A nanobody against a bacterial glutaredoxin domain

The target is a glutaredoxin domain-containing protein from an Actinomycetota bacterium.

Target sequence: MSDVTVYSTRLCPYCFQARRLLRRHGVEWEEHRLSRRSRERLAELSQGGRTFPQVLIDGRSVGGFAELRGLDRDGTLRQMLGRA

The binder is a 125-residue nanobody, numbered sequentially along its chain, as is the target, rather than by an antibody convention.

Starting sequence: QVQLVESGGGSVQAGGSLRLSCVASGDTDSIKEFGWFRQAPGKEREGVAALDAADGNTYYADSVKGRFTVSLDNAKNTVYLQMNSLKPEDTALYYCAADTGDDEEVSDNDAGIYWGQGTQVTVSA

Co-folded model of the target and the binder:
Amino acid sequence: MSDVTVYSTRLCPYCFQARRLLRRHGVEWEEHRLSRRSRERLAELSQGGRTFPQVLIDGRSVGGFAELRGLDRDGTLRQMLGRA
Amino acid sequence: QVQLVESGGGSVQAGGSLRLSCVASGDTDSIKEFGWFRQAPGKEREGVAALDAADGNTYYADSVKGRFTVSLDNAKNTVYLQMNSLKPEDTALYYCAADTGDDEEVSDNDAGIYWGQGTQVTVSA
Repeated sequence: MSDVTVYSTRLCPYCFQARRLLRRHGVEWEEHRLSRRSRERLAELSQGGRTFPQVLIDGRSVGGFAELRGLDRDGTLRQMLGRA
Repeated sequence: QVQLVESGGGSVQAGGSLRLSCVASGDTDSIKEFGWFRQAPGKEREGVAALDAADGNTYYADSVKGRFTVSLDNAKNTVYLQMNSLKPEDTALYYCAADTGDDEEVSDNDAGIYWGQGTQVTVSA
């Protein structure tokens, strides 16, 4: 239904937390792993993101895990995913 | 092939400290990153800390920042997790992980990741 993309890096604690959060919503996502050193590429792909992970929903940047968690806690994420 | 063996777990009272060790053996030159994960009963495994083997940069989950420190002794192929100011909610089975995979885009998240058996940490109130 919604297209979800995650830009991640390996063994990143927040990336594991983000994946867990998305899994809890029953969401499938497309995940692209980048080197931690690929900051300019991350910014290009995530509309200015500077940290891992970066989450996009329907092509629009949500931000990192803190932003994703905030949207989850206030119920906005369910609405964005069409699961509210 | 990489093997990881954790040690240093145990029981401690809240506010106490423990130091976990993870000895890597086998193809240790292939390791790009080390990580510490934990799993409490009835919960999913979660990432705690990570260390980039090339540049030494470290990364932490919010729940442990300022209390836990990950470090690497290259001469001993040993990664450590120093855990201070322990809380009952830190009780979990702690796992060491090593990532040997490339930094390229990959849809398979588990390729090249090796895990230890885990060491139990129990924090009493």

The site on the target is rich in arginine. It takes in a loop bearing R10 and L11, the helix that follows with P13, Y14 and F16, and a strand and loop running from R33 to S38. All structures and outcomes here are model predictions, untested by experiment. Each design is made from the best design so far and compared with it, and its substitutions are kept only if it does better.

In the starting binder, A50 in CDR2 rests against target L11 and P13, while V106 in CDR3 only grazes target E31. Is the A50S/V106I variant predicted to bind less well? No, much better binding is predicted, and both substitutions are carried forward. S50 stays against L11, while I106 packs on target R10 and R33 and forms a backbone-to-backbone hydrogen bond with R33. The larger side chain may help seat CDR3 along the target strand, though this design cannot divide the credit.

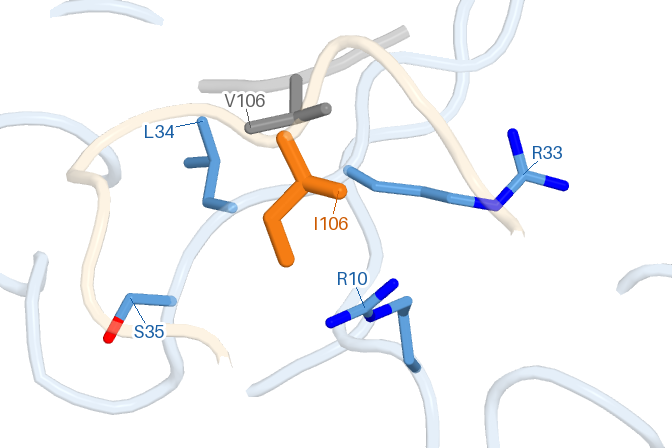
V106I near target R10, R33, L34 and S35, with the old binder laid onto the new pose, the old side chain gray, the new one orange and target residues blue. Here and below, any dashes link polar atoms that lie close in one sampled model; some don't hold up in repeat predictions, and the text doesn't count them.

Binder S50 now lies against target L11. Is S50A, which restores the alanine, expected to make this a weaker binder? Yes, a much weaker one is predicted. A50 only brushes target R36, the pose shifts, and binder D62 loses its hold on target Y14. Since only a hydroxyl has been removed, that small polar group probably helps position the binder beside L11.

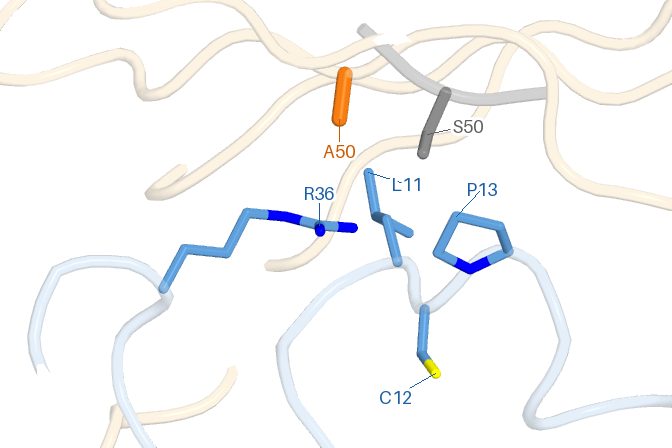
S50A with target L11, C12, P13 and R36.

In the binder's CDR3, D99 forms a salt bridge with target R10 and touches L11, while D108 has little contact with R10. What does D99Y/D108F do to the modelled affinity? It lowers predicted affinity sharply. Y99 packs on target R10, L11 and R33, F108 skims W29 and E31, and the pose moves. Aromatic packing seems a poor exchange for negative charge on this positive surface, although either substitution could be responsible.

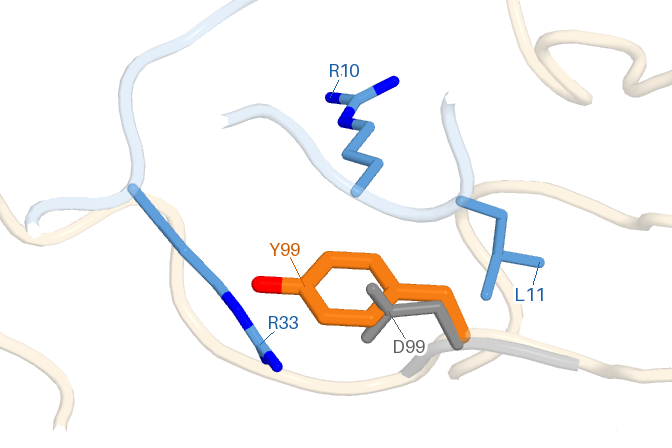
D99Y with target R10, L11 and R33, the old binder laid onto the new pose.

Is D99A alone, at the binder residue that pairs with target R10 and touches L11, predicted to weaken binding? Yes, weaker binding is expected. A99 contacts both residues but cannot form the salt bridge. This suggests that the aspartate's charge contributes something that packing does not replace.

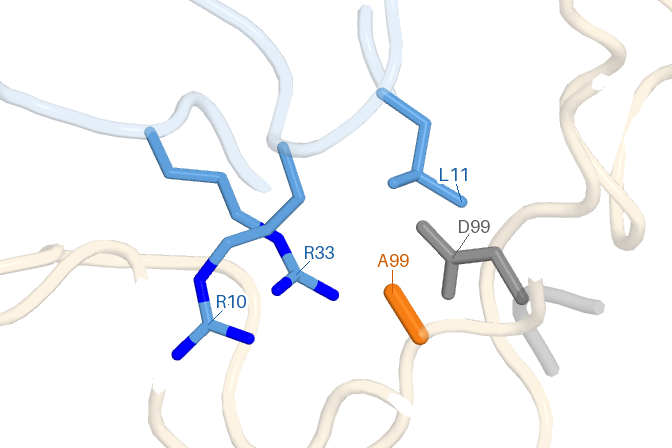
D99A with target R10, L11 and R33.

Binder Y59 in CDR2 packs on target P13 and R36, and G112 in CDR3 grazes R10. Is Y59D/G112L expected to make the nanobody a weaker binder? Yes, far weaker in the prediction. D59 hardly reaches P13 or R36, and L112 makes only glancing contact with target R33. An acid near an arginine may not make up for losing a broad ring, but replacing the glycine could also strain CDR3.

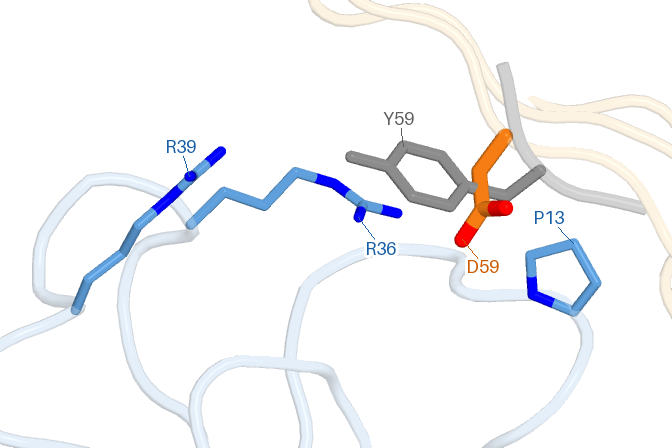
Y59D with target P13, R36 and R39.

In CDR3, binder D103 lightly touches target S35 and I113 packs on R10. What does D103T/I113E do to the computed affinity? Predicted affinity falls steeply. No reliable pose emerges, so there are no new contacts to interpret. Losing the hydrophobic contact with R10 is one possible cause, and losing the aspartate is another.

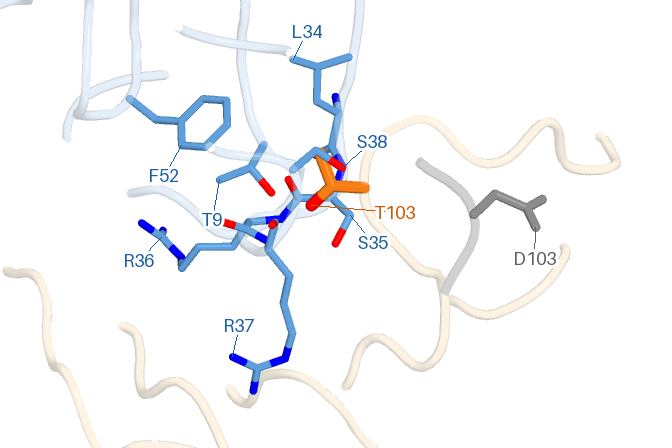
D103T near target L34, S35, R36, R37 and S38, the variant laid onto the earlier design's pose.

Binder E105 in CDR3 lies against target L34. Would the E105Q variant be expected to bind less well? Yes, weaker binding is predicted. Q105 packs on target R33 and bonds with its backbone, while neighboring binder E104 loses its backbone bond with target S35. Glutamine is about the size of glutamate, so the missing charge may let the loop settle less favorably along the strand.

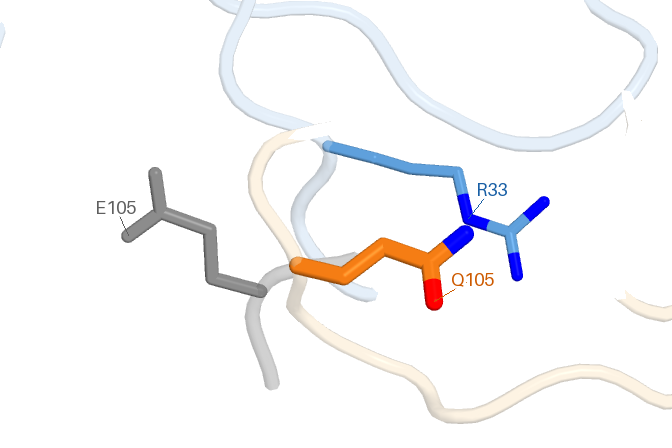
E105Q with target R33, the old binder laid onto the new pose.

Binder D99 pairs with target R10, and I106 packs on R10 and R33 while bonding to the R33 backbone. Might D99S/I106V weaken the modelled binding? Yes, the model predicts a large loss. S99 touches target R10 and L11 without a salt bridge, V106 lies against target H32 instead, and the pose shifts. Two likely anchors go together, so their separate costs are unknown.

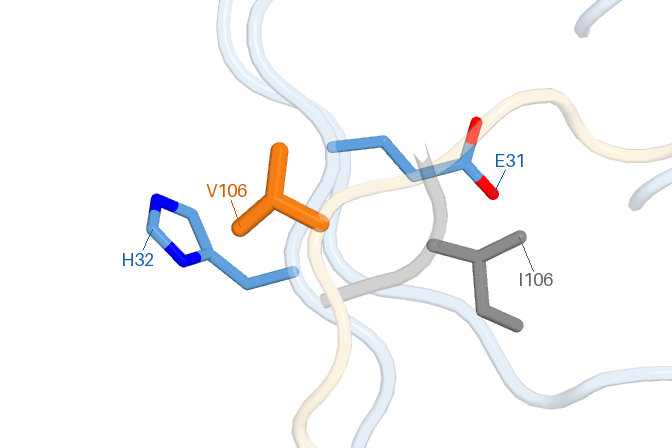
I106V with target E31 and H32, the old binder laid onto the new pose.

With binder S50 against target L11 and D103 just reaching S35, what does S50T/D103E do to predicted affinity? It greatly reduces the computed affinity. T50 contacts target L11 and P13, E103 remains peripheral, and binder E46 loses its salt bridge with target R20. Threonine keeps a hydroxyl, but its extra methyl might crowd the site. The longer acid could equally be at fault.

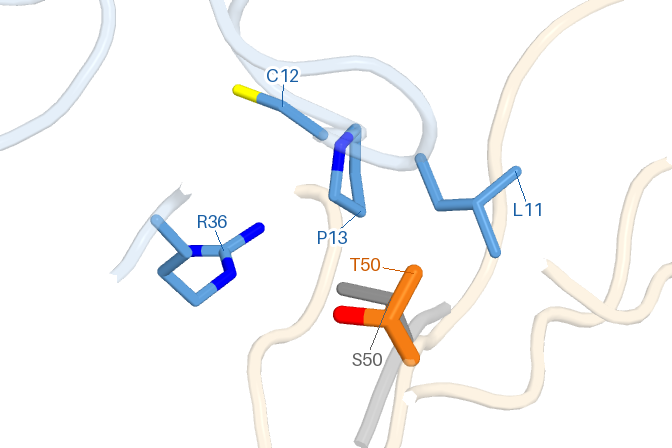
S50T with target L11, C12, P13 and R36.

Binder A98, at the base of CDR3, makes scant contact with target L11. Is the A98R variant predicted to bind less well? Yes, much poorer binding is expected. The model cannot place this variant with confidence. A long, positive side chain could disrupt the base of the loop or be repelled by the target's arginines.

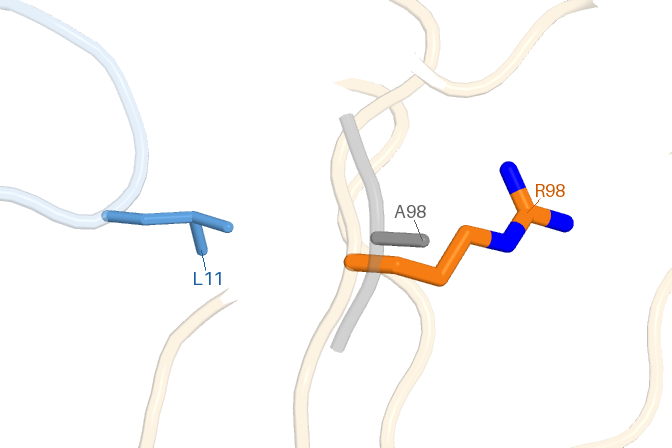
A98R with target L11.

Binder G101 in CDR3 only brushes target R10. Is G101S expected to make this a weaker binder? Not weaker but stronger, the model predicts, and S101 is carried forward. The serine touches target R10 and S35 only lightly, so its contacts do not explain the gain. Being less flexible than glycine, it may help hold the loop in a suitable shape.

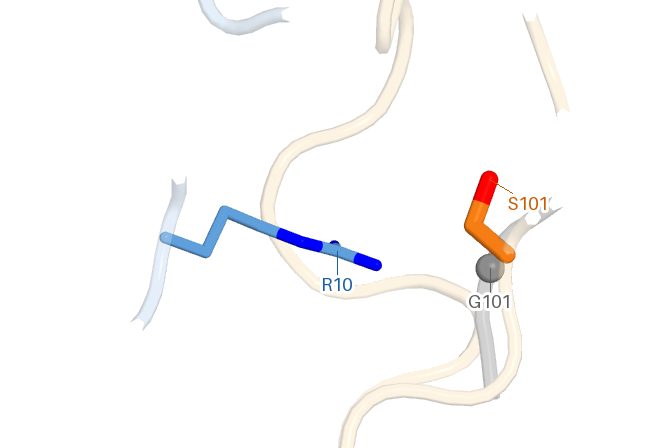
G101S with target R10.

Binder E33 in CDR1 packs on target L11 and R36 and forms a salt bridge with R36. What does E33Y do to the modelled affinity? The predicted affinity drops a long way. Y33 packs on target R36 and R37 and hydrogen bonds to R37, but gives up both L11 and the salt bridge. The new contacts apparently cannot replace an acid facing R36.

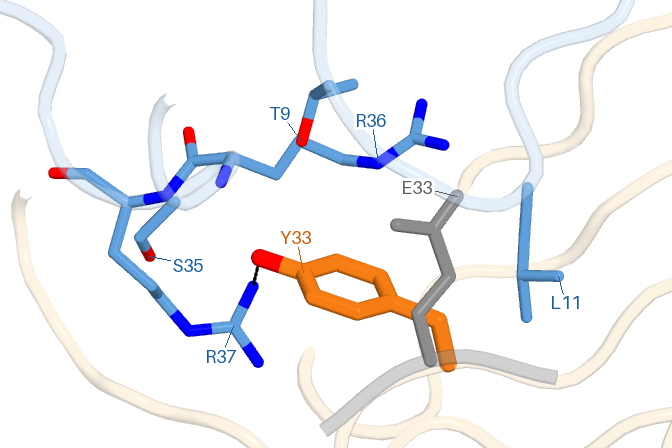
E33Y with target L11, S35, R36 and R37.

Binder I106 lies along target R10 and R33, and N109, also in CDR3, hydrogen bonds to both. Would the I106V/N109T variant be expected to bind less well? Yes, far weaker binding is predicted. V106 keeps the packing but loses the backbone bond to R33, and T109 scarcely touches either arginine. The pair probably loosens CDR3 from the target strand.

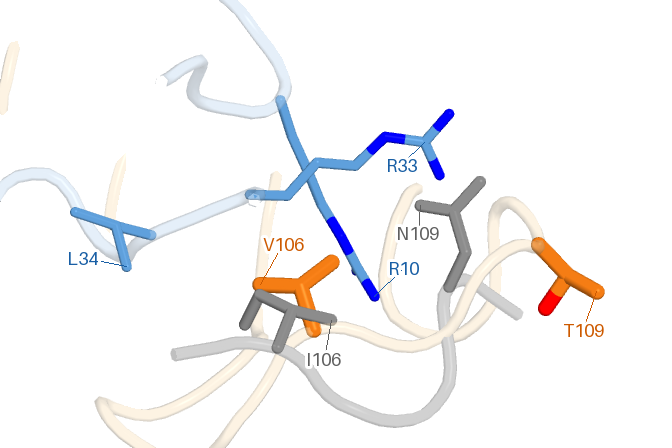
I106V/N109T with target R10, R33 and L34.

Binder S50 contacts target L11, and N109 bonds to R10 and R33. Is S50A/N109T expected to give a weaker binder? Yes, a much weaker one by prediction. A50 still meets L11, while T109 keeps just a backbone hydrogen bond to R33. S50A was costly alone in an earlier design, so the loss cannot be pinned on N109T, despite its reduced contacts.

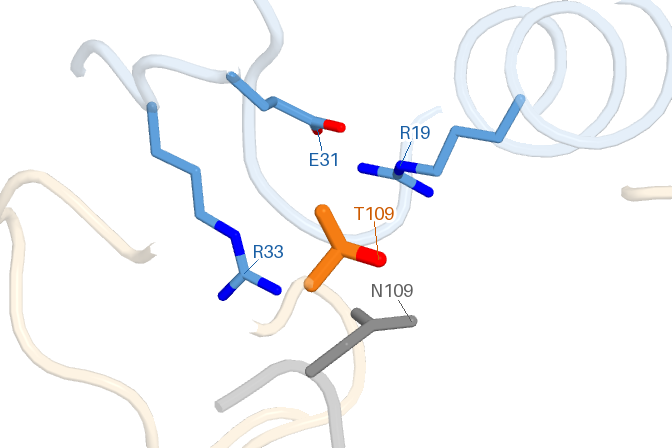
N109T with target R19, E31 and R33, the old binder laid onto the new pose.

Binder A54 in CDR2 has no consistent contact with the target. What does A54T do to the computed affinity? It raises the predicted affinity, and T54 is carried forward. The threonine packs on target R37. Its larger, branched side chain probably fills space beside the arginine that alanine leaves open.

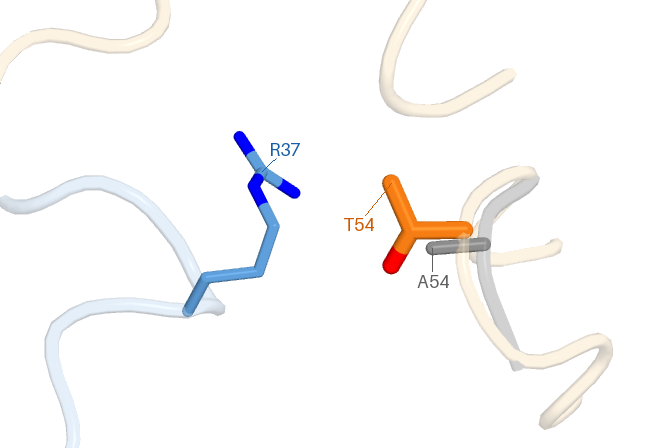
A54T with target R37.

Binder D103 grazes target S35 and S38, while I106 packs on R10, R33 and L34 and bonds to the R33 backbone. Is the D103E/I106L variant predicted to bind less well? Yes, considerably weaker binding is expected. L106 keeps those contacts and E103 still brushes S35, so the local contacts explain little. Elsewhere, binder Y59 leaves target P13 and binder K32 leaves R37. Small changes of shape may be felt across the interface, though neither substitution is isolated.

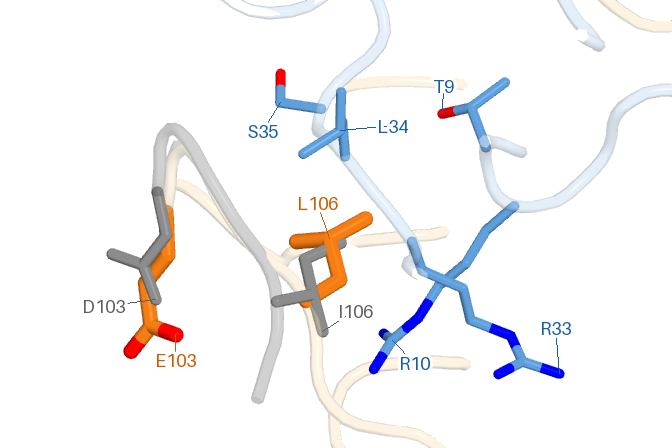
D103E/I106L with target T9, R10, R33, L34 and S35.

Binder Y59 packs on target P13 and R36, and E105 now contacts L34 and forms a salt bridge with R41. Does Y59H/E105L weaken the modelled binding? Yes, weaker binding is predicted. H59 keeps the packing and adds a hydrogen bond to R36, whereas L105 keeps L34 but loses R41. The missing charge is a plausible cause, in line with E105Q, although the histidine may contribute.

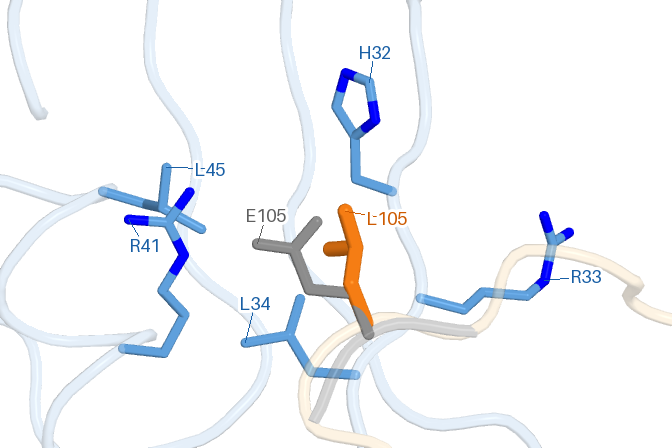
E105L with target H32, R33, L34, R41 and L45.

The best design overall carries A50S/A54T/G101S/V106I. It is predicted to bind far better than the starting nanobody, and its interface is modelled with confidence.

Final sequence: QVQLVESGGGSVQAGGSLRLSCVASGDTDSIKEFGWFRQAPGKEREGVASLDATDGNTYYADSVKGRFTVSLDNAKNTVYLQMNSLKPEDTALYYCAADTSDDEEISDNDAGIYWGQGTQVTVSA

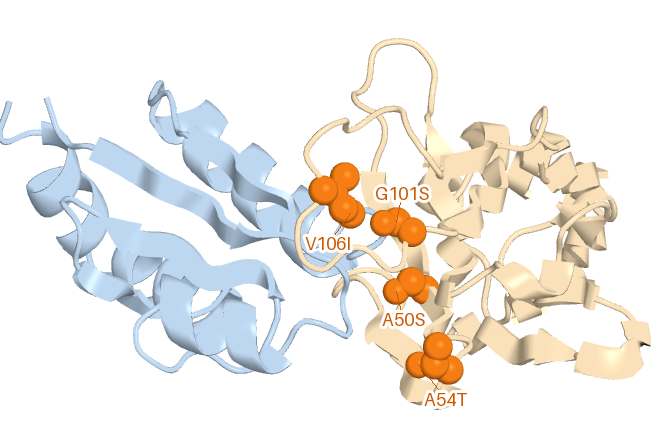
The whole final complex, with the target pale blue, the binder pale orange and the side chains that differ from the start as orange spheres.

The predictions favor a binder that meets this target's arginines with well-placed acids. Single substitutions support binder E33 facing target R36, D99 facing R10, and E105, which faces R41 in the final complex. They also favor small polar residues in the binder: serine at 50, which hydrogen bonds to the target's L11 backbone, threonine at 54 against target R37, and serine at 101.

The modelled interface also rests on CDR3 running along target R33 to S35, with binder I106 supplying branched hydrophobic packing and N109 hydrogen bonds, while I113 lies on target R10. Binder Y59 lays a ring on target P13 and R36. These preferences are less certain, since the positions changed only in pairs. In the binder's framework, F37 covers target L11 and F16, and D62 holds target Y14, Q17 and R69, but neither was varied.

The predictions argue against trading the acids at 33, 99 and 105 for neutral side chains, removing the hydroxyl at 50, or putting arginine at 98. They also suggest caution with seemingly conservative substitutions at 103, 106 and 109, since every pair that replaced D103, I106 or N109 fared much worse.